The binder covers a surface of its target made of two adjoining parts: a helical face with both aliphatic and basic side chains, and a set of strands running out to the C-terminal end of the chain. The target is a resolvase/invertase-type recombinase catalytic domain-containing protein from Spirochaeta africana, and the design is a 68-residue minibinder.

Target sequence, possibly one domain of the full protein: MPSISDRSRLPYEVNRYGCRVFVLIAIPQFVEGRCLDSEQILNLIARGKAVDEVIVNEMLRCGRQEHLLINWAFEALGSTRQGRQVGWAPEHVARDNWQYMVQHWETAGPDGHFILADRGQKEIYNPSRDPAIEMKQIVRRLCYSTWEA

Starting binder: MVYFNAKKARSAIKKELAKIPEFSGSTIEGFTIEDNDSDPDTVIAFVIVLKDGKLKAAFLTLPLKEIQ

A model of the two together, with the target as the first chain:
Amino acid sequence: MPSISDRSRLPYEVNRYGCRVFVLIAIPQFVEGRCLDSEQILNLIARGKAVDEVIVNEMLRCGRQEHLLINWAFEALGSTRQGRQVGWAPEHVARDNWQYMVQHWETAGPDGHFILADRGQKEIYNPSRDPAIEMKQIVRRLCYSTWEA
Amino acid sequence: MVYFNAKKARSAIKKELAKIPEFSGSTIEGFTIEDNDSDPDTVIAFVIVLKDGKLKAAFLTLPLKEIQ
Repeated sequence: MPSISDRSRLPYEVNRYGCRVFVLIAIPQFVEGRCLDSEQILNLIARGKAVDEVIVNEMLRCGRQEHLLINWAFEALGSTRQGRQVGWAPEHVARDNWQYMVQHWETAGPDGHFILADRGQKEIYNPSRDPAIEMKQIVRRLCYSTWEA
Repeated sequence: MVYFNAKKARSAIKKELAKIPEFSGSTIEGFTIEDNDSDPDTVIAFVIVLKDGKLKAAFLTLPLKEIQ
């Protein structure tokens, strides 16, 4: 649904650095059928950045900030749901225990580009529809599940 | 994959943090729960706390029964 916040409505500097965050927090918005407003999104970006700094400073090797962002987005929407990544390998994609896929695409840039897709791998949310971004090939498929907690 | 009750998990985390002097006076900013492959009767919580204006990370082992 295109009702999810368009990154172009946020300040350029925040929009530029929030691609991964926008895809992750889109999952709760699709699940709940409600959108986060700009203030909520900016708060989630700031919290995510702060946790990234803790992970680096404490020399932790984990991607747990992704689950934190998803759960914080659910909280901001007034939901008791939780979410987490449940698979990333080809055999995980074939399972029926997930509803949303984060696709990491190779581009000309060093960081690539992230989009959200459905069970059929159809793009349902793209945080930056910049025609200059050439999405070459999928590098990873990350499968996410949500549940009432 | 471990399903859990978020309120029970927060309660169990708070109880464990209270036992650790380093985290005295801290508040829970967020957490995640993961399977403990080494002990199926417990889970591992990754917790972000705020103490003295600074964020810190903690890994806690929680009994699965306390959070379901």

At the outset, the binder's N-terminal loop lies against target Gln82, Arg84, Val86 and Trp147, while its three strands meet the helical face. All structures and changes in binding described here come from computation, with nothing measured at the bench. Each mutant is built from, and compared with, the best design so far, called the parent.

What does A6G do in the binder's first helix?

Result: The modelled interaction gets weaker, and the parent stays. Binder Ala6 rests against target Ala149, and their backbones share a hydrogen bond. The mutant cannot be placed reliably on the target. Glycine removes the methyl group and tends to loosen helices, and either effect could be responsible.

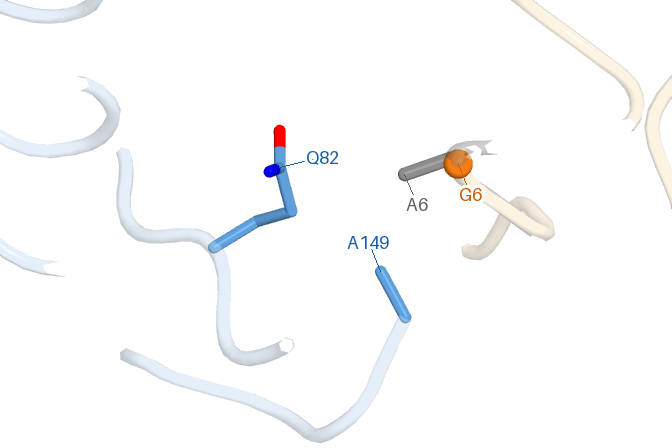
A6G overlaid on the parent's pose near target Gln82 and Ala149, with the old side chain in gray, the new residue in orange and target residues in blue. The close-ups each come from a single predicted structure, whose polar contacts are dashed; the text goes by what most predictions agree on, which may be fewer bonds.

How does F4Y fare in the binder's N-terminal loop?

Result: This mutant is a better predicted binder and becomes the parent. Like Phe4, Tyr4 lies against target Gln82 and Trp147, but it also hydrogen bonds to Gln82 and, through its backbone, to Trp147. Nearby, binder Tyr3 gains a hydrogen bond to target Ser145, and Ala6 meets target Gln82. The hydroxyl seems to add a polar anchor without sacrificing the ring's packing.

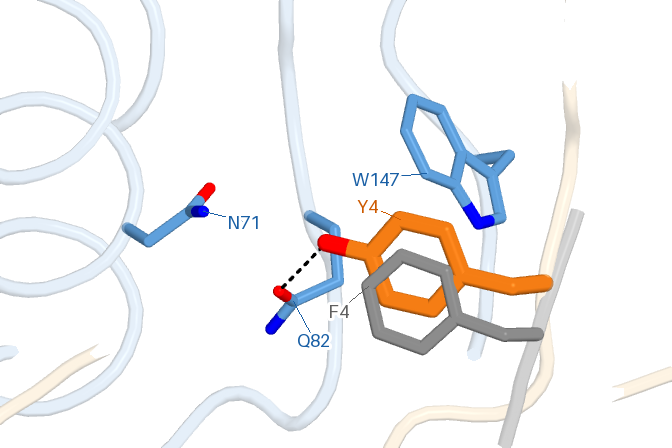
F4Y with target Asn71, Gln82 and Trp147.

What happens with E29F, in the binder's first strand?

Result: By the model, binding becomes far less likely. Binder Glu29 forms a salt bridge with target Arg47, and its backbone hydrogen bonds to Arg47 and Trp72. With phenylalanine, no dependable arrangement of the complex emerges. Losing the negative charge beside an arginine is a plausible cause, though the ring's bulk could also matter.

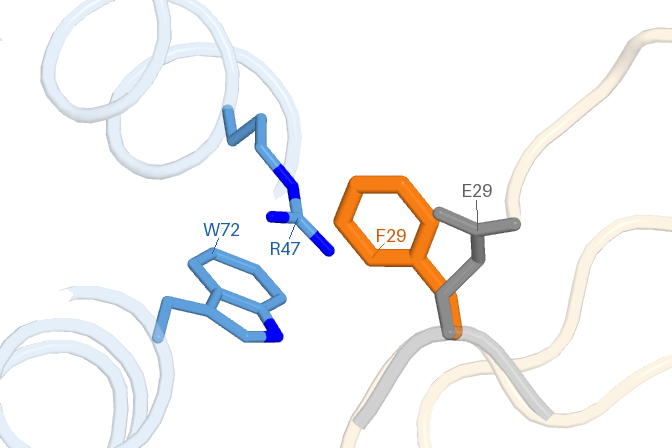
E29F overlaid on the parent's pose, beside target Arg47 and Trp72.

What about I33M and I48F together, in the first and second strands?

Result: The pair makes a much poorer predicted binder. In the parent, the backbone of binder Ile33 hydrogen bonds to target Arg84, and binder Ile48 sits against target Val51. The mutant's position on the target is uncertain. A phenyl ring may be too large for the space by Val51, but neither substitution was tried alone, so the blame cannot be assigned.

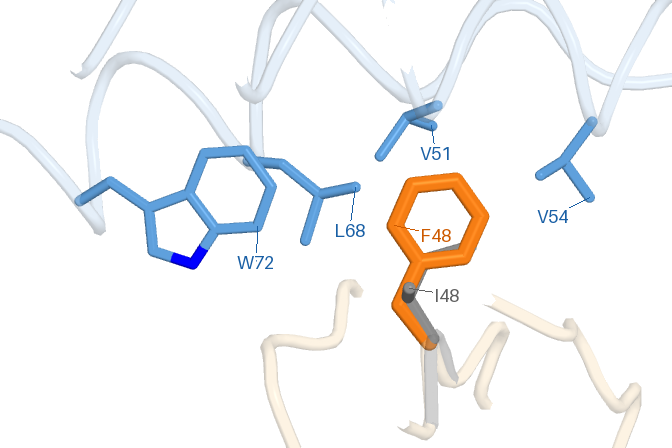
I48F overlaid on the parent's pose, among target Val51, Val54, Leu68 and Trp72.

How does the first strand respond to E29I?

Result: The modelled interaction is far weaker, and the complex has no well-defined geometry. Isoleucine cannot reproduce the salt bridge from binder Glu29 to target Arg47. Since it is smaller than phenylalanine and also fares badly, the missing carboxylate looks a likelier explanation than ring size.

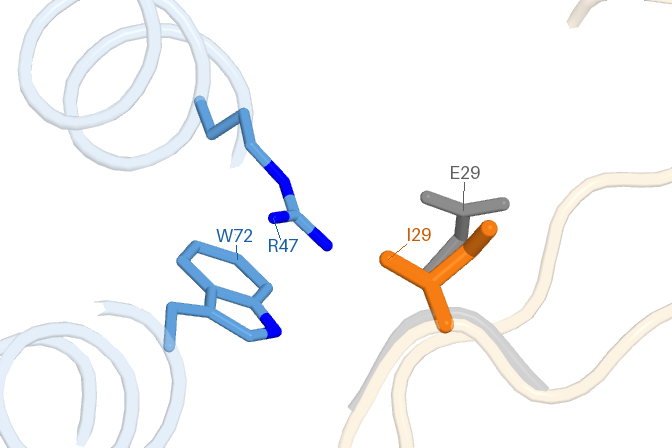
E29I overlaid on the parent's pose, with target Arg47 and Trp72.

What comes of E34D, which shortens an acidic side chain in the first strand?

Result: The mutant is less likely to bind, by the model, and is dropped. Binder Glu34 forms a salt bridge with target Arg64, whereas Asp34 pairs with both Arg64 and Arg84. These contacts do not explain the decline. One possibility is that aspartate, which generally suits strands less well than glutamate, costs the binder some stability.

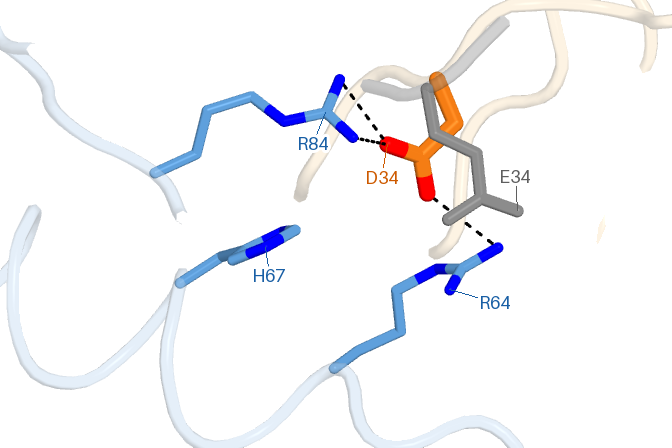
E34D with target Arg64, His67 and Arg84.

What if A6L in the first helix is combined with I48V in the second strand?

Result: The modelled interaction gets stronger, and both substitutions are carried forward. In the parent, Ala6 touches target Gln82; Leu6 lies against target Ala149 and makes a main-chain hydrogen bond with it. Val48 keeps the contact that Ile48 had with target Val51, while binder Phe46 loses touch with target Leu60. Leucine may seat the helix better at the target's C-terminus, but the gain belongs to the pair.

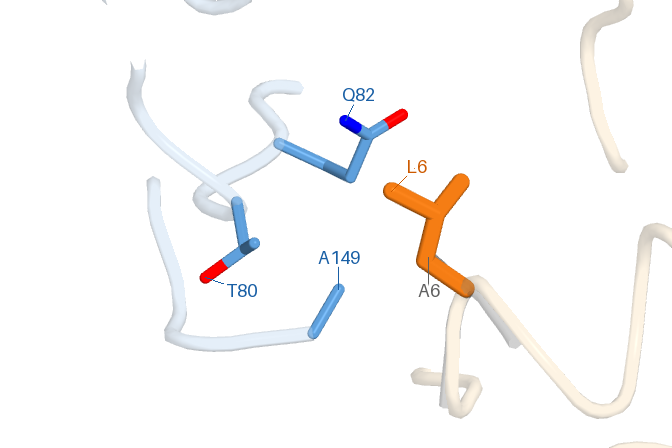
A6L with target Thr80, Gln82 and Ala149.

What is the effect of E29Q, which swaps a first-strand acid for its amide?

Result: It yields a far poorer predicted binder, with no trustworthy placement on the target. Glutamine nearly matches glutamate in shape, so charge is the likely common thread among the substitutions here. Some caution is due: this parent's structure shows only the hydrogen bonds from the Glu29 backbone to target Arg47 and Trp72, without the salt bridge seen earlier.

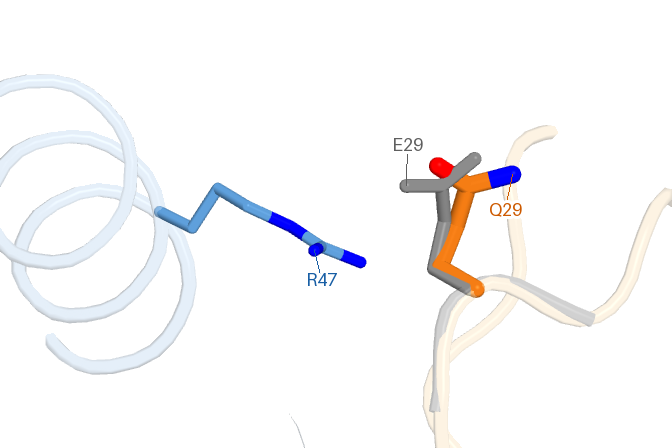
E29Q overlaid on the parent's pose, next to target Arg47.

How does F59D play out in the binder's third strand?

Result: By the model, this mutant is more likely to bind, and it takes over as parent. Binder Phe59 leans on target Arg64, and Asp59 turns that contact into a salt bridge. The arginine appears to be better served here by an opposite charge than by an aromatic ring.

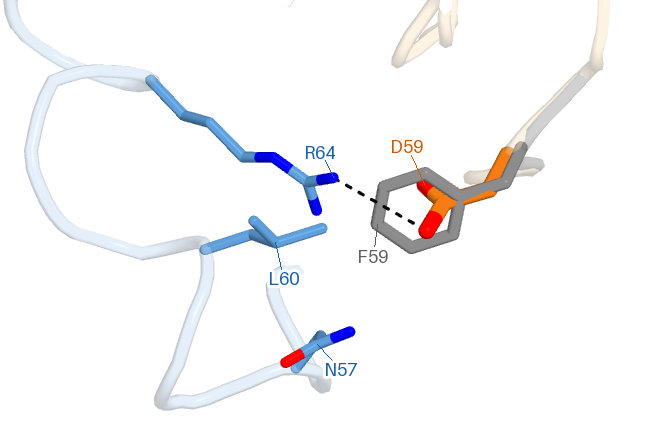
F59D with target Asn57, Leu60 and Arg64.

What does V2E do in the N-terminal loop?

Result: The modelled interaction weakens sharply. Valine and glutamate alike only graze target Arg84, so the new acid finds no salt bridge. Binder Met1 gains a backbone hydrogen bond to Arg84 but leaves target Val86, and binder Asn5 and Leu6 both lose their hydrogen bonds to the backbone of target Ala149. The substitution seems to disturb how the whole segment sits.

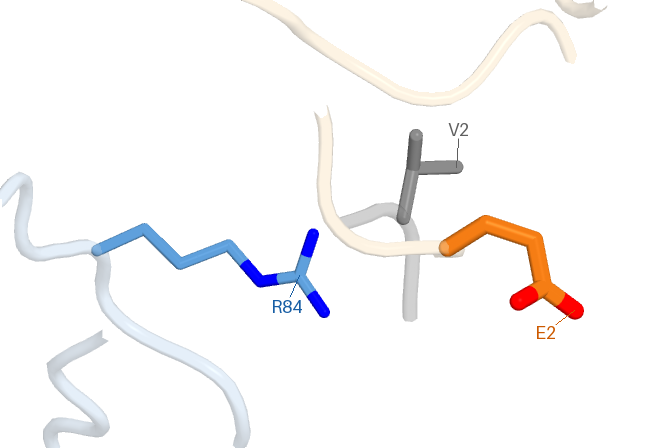
V2E beside target Arg84.

And N5S, further along the same loop?

Result: The mutant is a much poorer predicted binder. Binder Asn5 hydrogen bonds to the backbone of target Ala149, while Ser5 rests against target Gln82 instead. Next door, Tyr4 loses its packing and hydrogen bond with Gln82, along with its backbone hydrogen bond to target Trp147. Asparagine's longer reach may hold the loop where the tyrosine can engage.

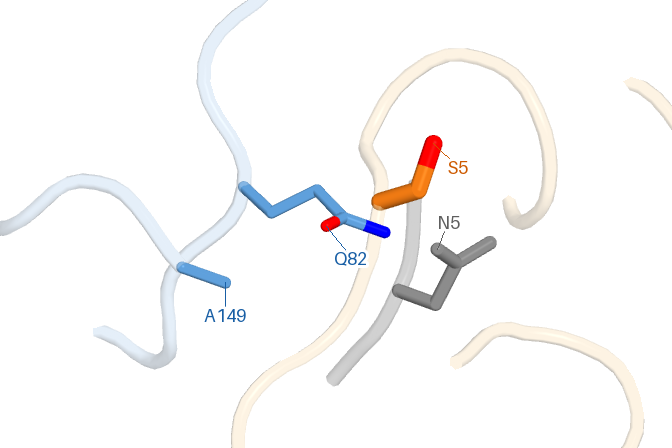
N5S with target Gln82 and Ala149.

What happens when the loop takes both M1F and Y3K?

Result: Binding is less likely, by the model, and neither is kept. Binder Met1 touches target Arg84, Val86, Ser145 and Trp147, and Phe1 retains all but Ser145. Lys3 lies against Trp147 as Tyr3 did, and binder Phe46 regains target Leu60. A rigid ring may fit position 1 less well, or lysine may be a poorer partner for tryptophan; the pair cannot separate these effects.

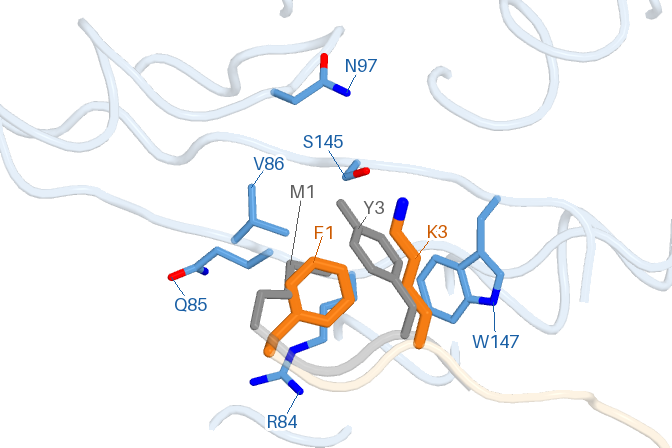
M1F and Y3K with target residues including Arg84, Val86, Ser145 and Trp147.

How does the first helix take L6S?

Result: The modelled interaction becomes much weaker. In this parent, Leu6 contacts target Thr80 and Ala149. Ser6 keeps the packing and main-chain hydrogen bond with Ala149 but no longer reaches Thr80, and binder Asn5 loses its hydrogen bond to Ala149. Together with the glycine mutant, this suggests that position 6 benefits from a nonpolar, helix-friendly side chain.

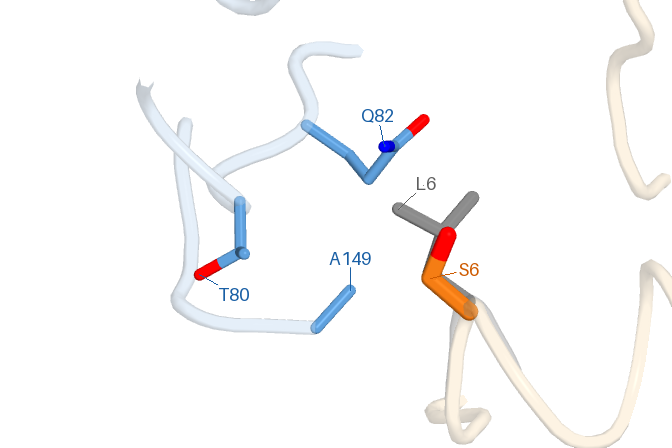
L6S with target Thr80, Gln82 and Ala149.

What follows from M1L, at the binder's N-terminus?

Result: The model finds this mutant far less likely to bind. Leu1 preserves methionine's contacts with target Arg84, Val86 and Trp147, losing only Ser145, as phenylalanine did. A flexible, unbranched chain may follow this surface best, but so small a change in contacts hardly explains so large a drop.

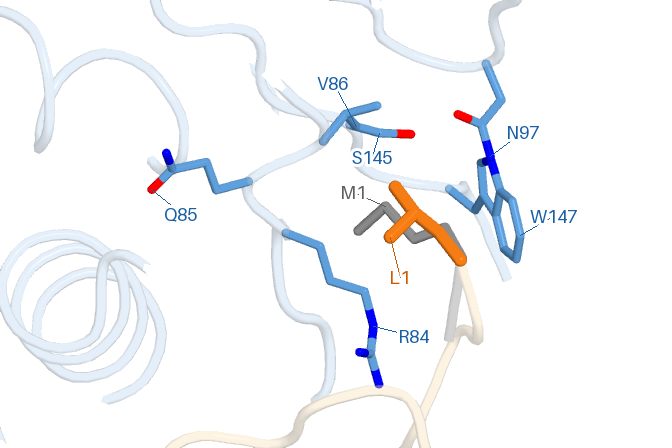
M1L, with the parent overlaid on the mutant's pose, near target Arg84, Val86, Ser145 and Trp147.

What about F46H, in the second strand?

Result: A far poorer predicted binder emerges, and its placement is unresolved. In the parent, binder Phe46 lies against target Ile55 and Arg64. Histidine keeps a ring but is smaller and more polar, so it probably makes a worse partner for the isoleucine and the hydrocarbon stem of the arginine.

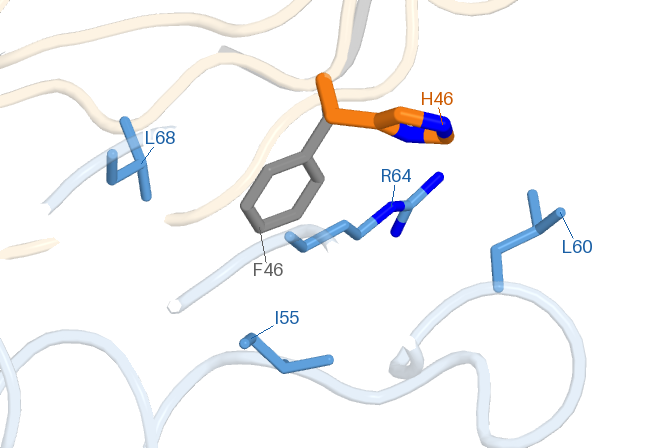
F46H overlaid on the parent's pose, among target Ile55, Leu60, Arg64 and Leu68.

How does E34L fare in the first strand?

Result: The modelled interaction gets weaker. Leu34 still lies along target Arg64 but cannot make glutamate's salt bridge. Binder Thr32 also gains a hydrogen bond to target His67 and loses contact with target Leu68. With aspartate also falling short, position 34 seems to benefit from both glutamate's charge and its length.

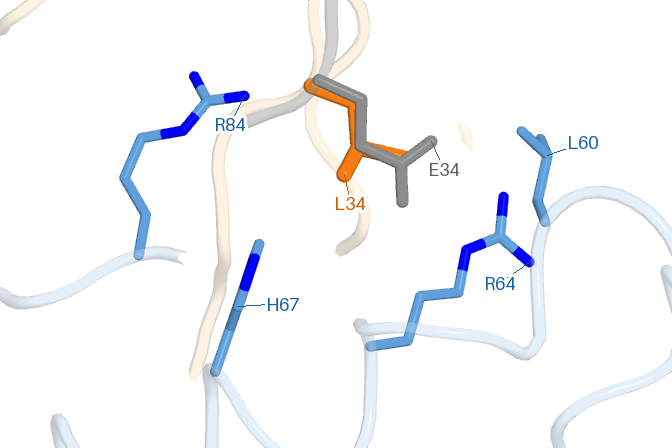
E34L with target Leu60, Arg64, His67 and Arg84.

What does T32V do in the same strand?

Result: The mutant is a better predicted binder and becomes the parent. Val32 touches the same target residues as Thr32: Arg64, His67 and Leu68. No new contact explains the gain. Exchanging a hydroxyl for a methyl preserves the branched shape that strands favor, and may avoid burying a polar group beside Leu68.

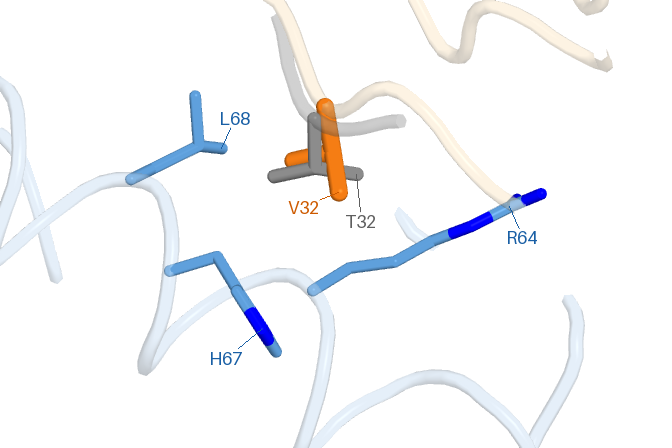
T32V with target Arg64, His67 and Leu68.

What comes of pairing Y3L with Y4F in the N-terminal loop?

Result: By the model, the double mutant is less likely to bind, so the parent stands. Leu3 lacks the hydrogen bond from Tyr3 to target Ser145 and only brushes target Trp147. Phe4 touches target Gln82 and Ala149 but gives up tyrosine's hydrogen bonds and its contact with Trp147. Binder Met1 picks up Trp147, while Asn5 loses its bond to Ala149. Either substitution could contribute, though the earlier F4Y result supports a role for the hydroxyl at position 4.

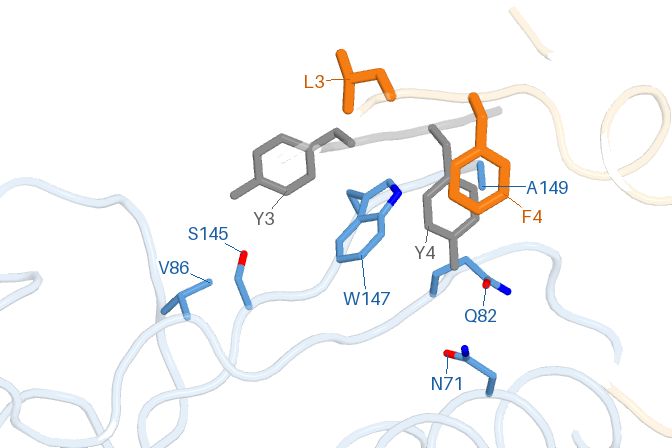
Y3L and Y4F with target residues including Gln82, Ser145, Trp147 and Ala149.

What happens with M1G at the N-terminus and F46V in the second strand?

Result: The modelled interaction is much weaker, with no reliable structure for the complex. In the parent, Met1 covers target Arg84 and Val86, and Phe46 covers target Ile55 and Arg64. Shrinking both probably strips packing from both parts of the interface, although their separate shares are unknown.

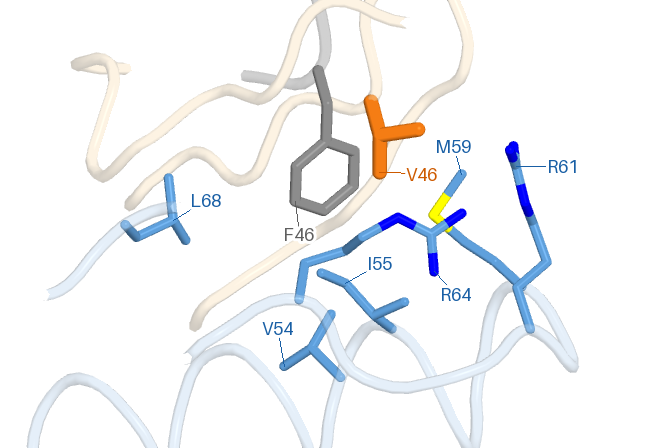
F46V overlaid on the parent's pose, near target Val54, Ile55, Arg64 and Leu68.

The best design overall is the parent established by T32V. It carries F4Y, A6L, T32V, I48V and F59D, and is a far better predicted binder than the starting design, with a confidently modelled interface.

Final binder: MVYYNLKKARSAIKKELAKIPEFSGSTIEGFVIEDNDSDPDTVIAFVVVLKDGKLKAADLTLPLKEIQ

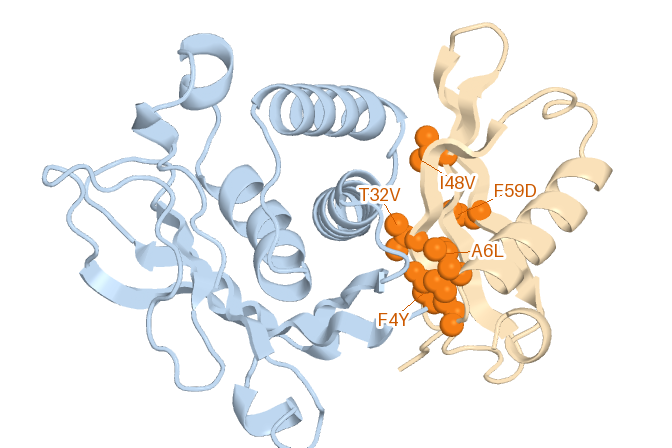
The whole final complex, with the target in pale blue, the binder in pale orange and side chains that differ from the start as orange spheres.

Against the target's strands and C-terminus, the predictions favor a closely fitted N-terminal segment. That means flexible Met1 on target Arg84 and Val86, tyrosines at binder positions 3 and 4 to pack against target Trp147 and hydrogen bond to Ser145 and Gln82, Asn5 reaching the backbone of target Ala149, and nonpolar Leu6 beside it. The case for Tyr4 is firmer than for Tyr3, which was only changed in pairs.

On the helical face, the predictions favor acids facing the arginines: binder Glu29 at target Arg47, and binder Glu34 and Asp59 at target Arg64. Alongside them they favor nonpolar packing, with branched Val32 at target His67 and Leu68, Phe46 at target Ile55 and, more tentatively, a modest aliphatic residue at position 48 against target Val51.

The changes to avoid, by the model, are neutralizing binder Glu29, shortening or neutralizing Glu34, replacing Met1 or Phe46, putting serine at position 5 or glycine or serine at position 6, and adding glutamate at position 2, where a nearby target arginine does not deliver a salt bridge.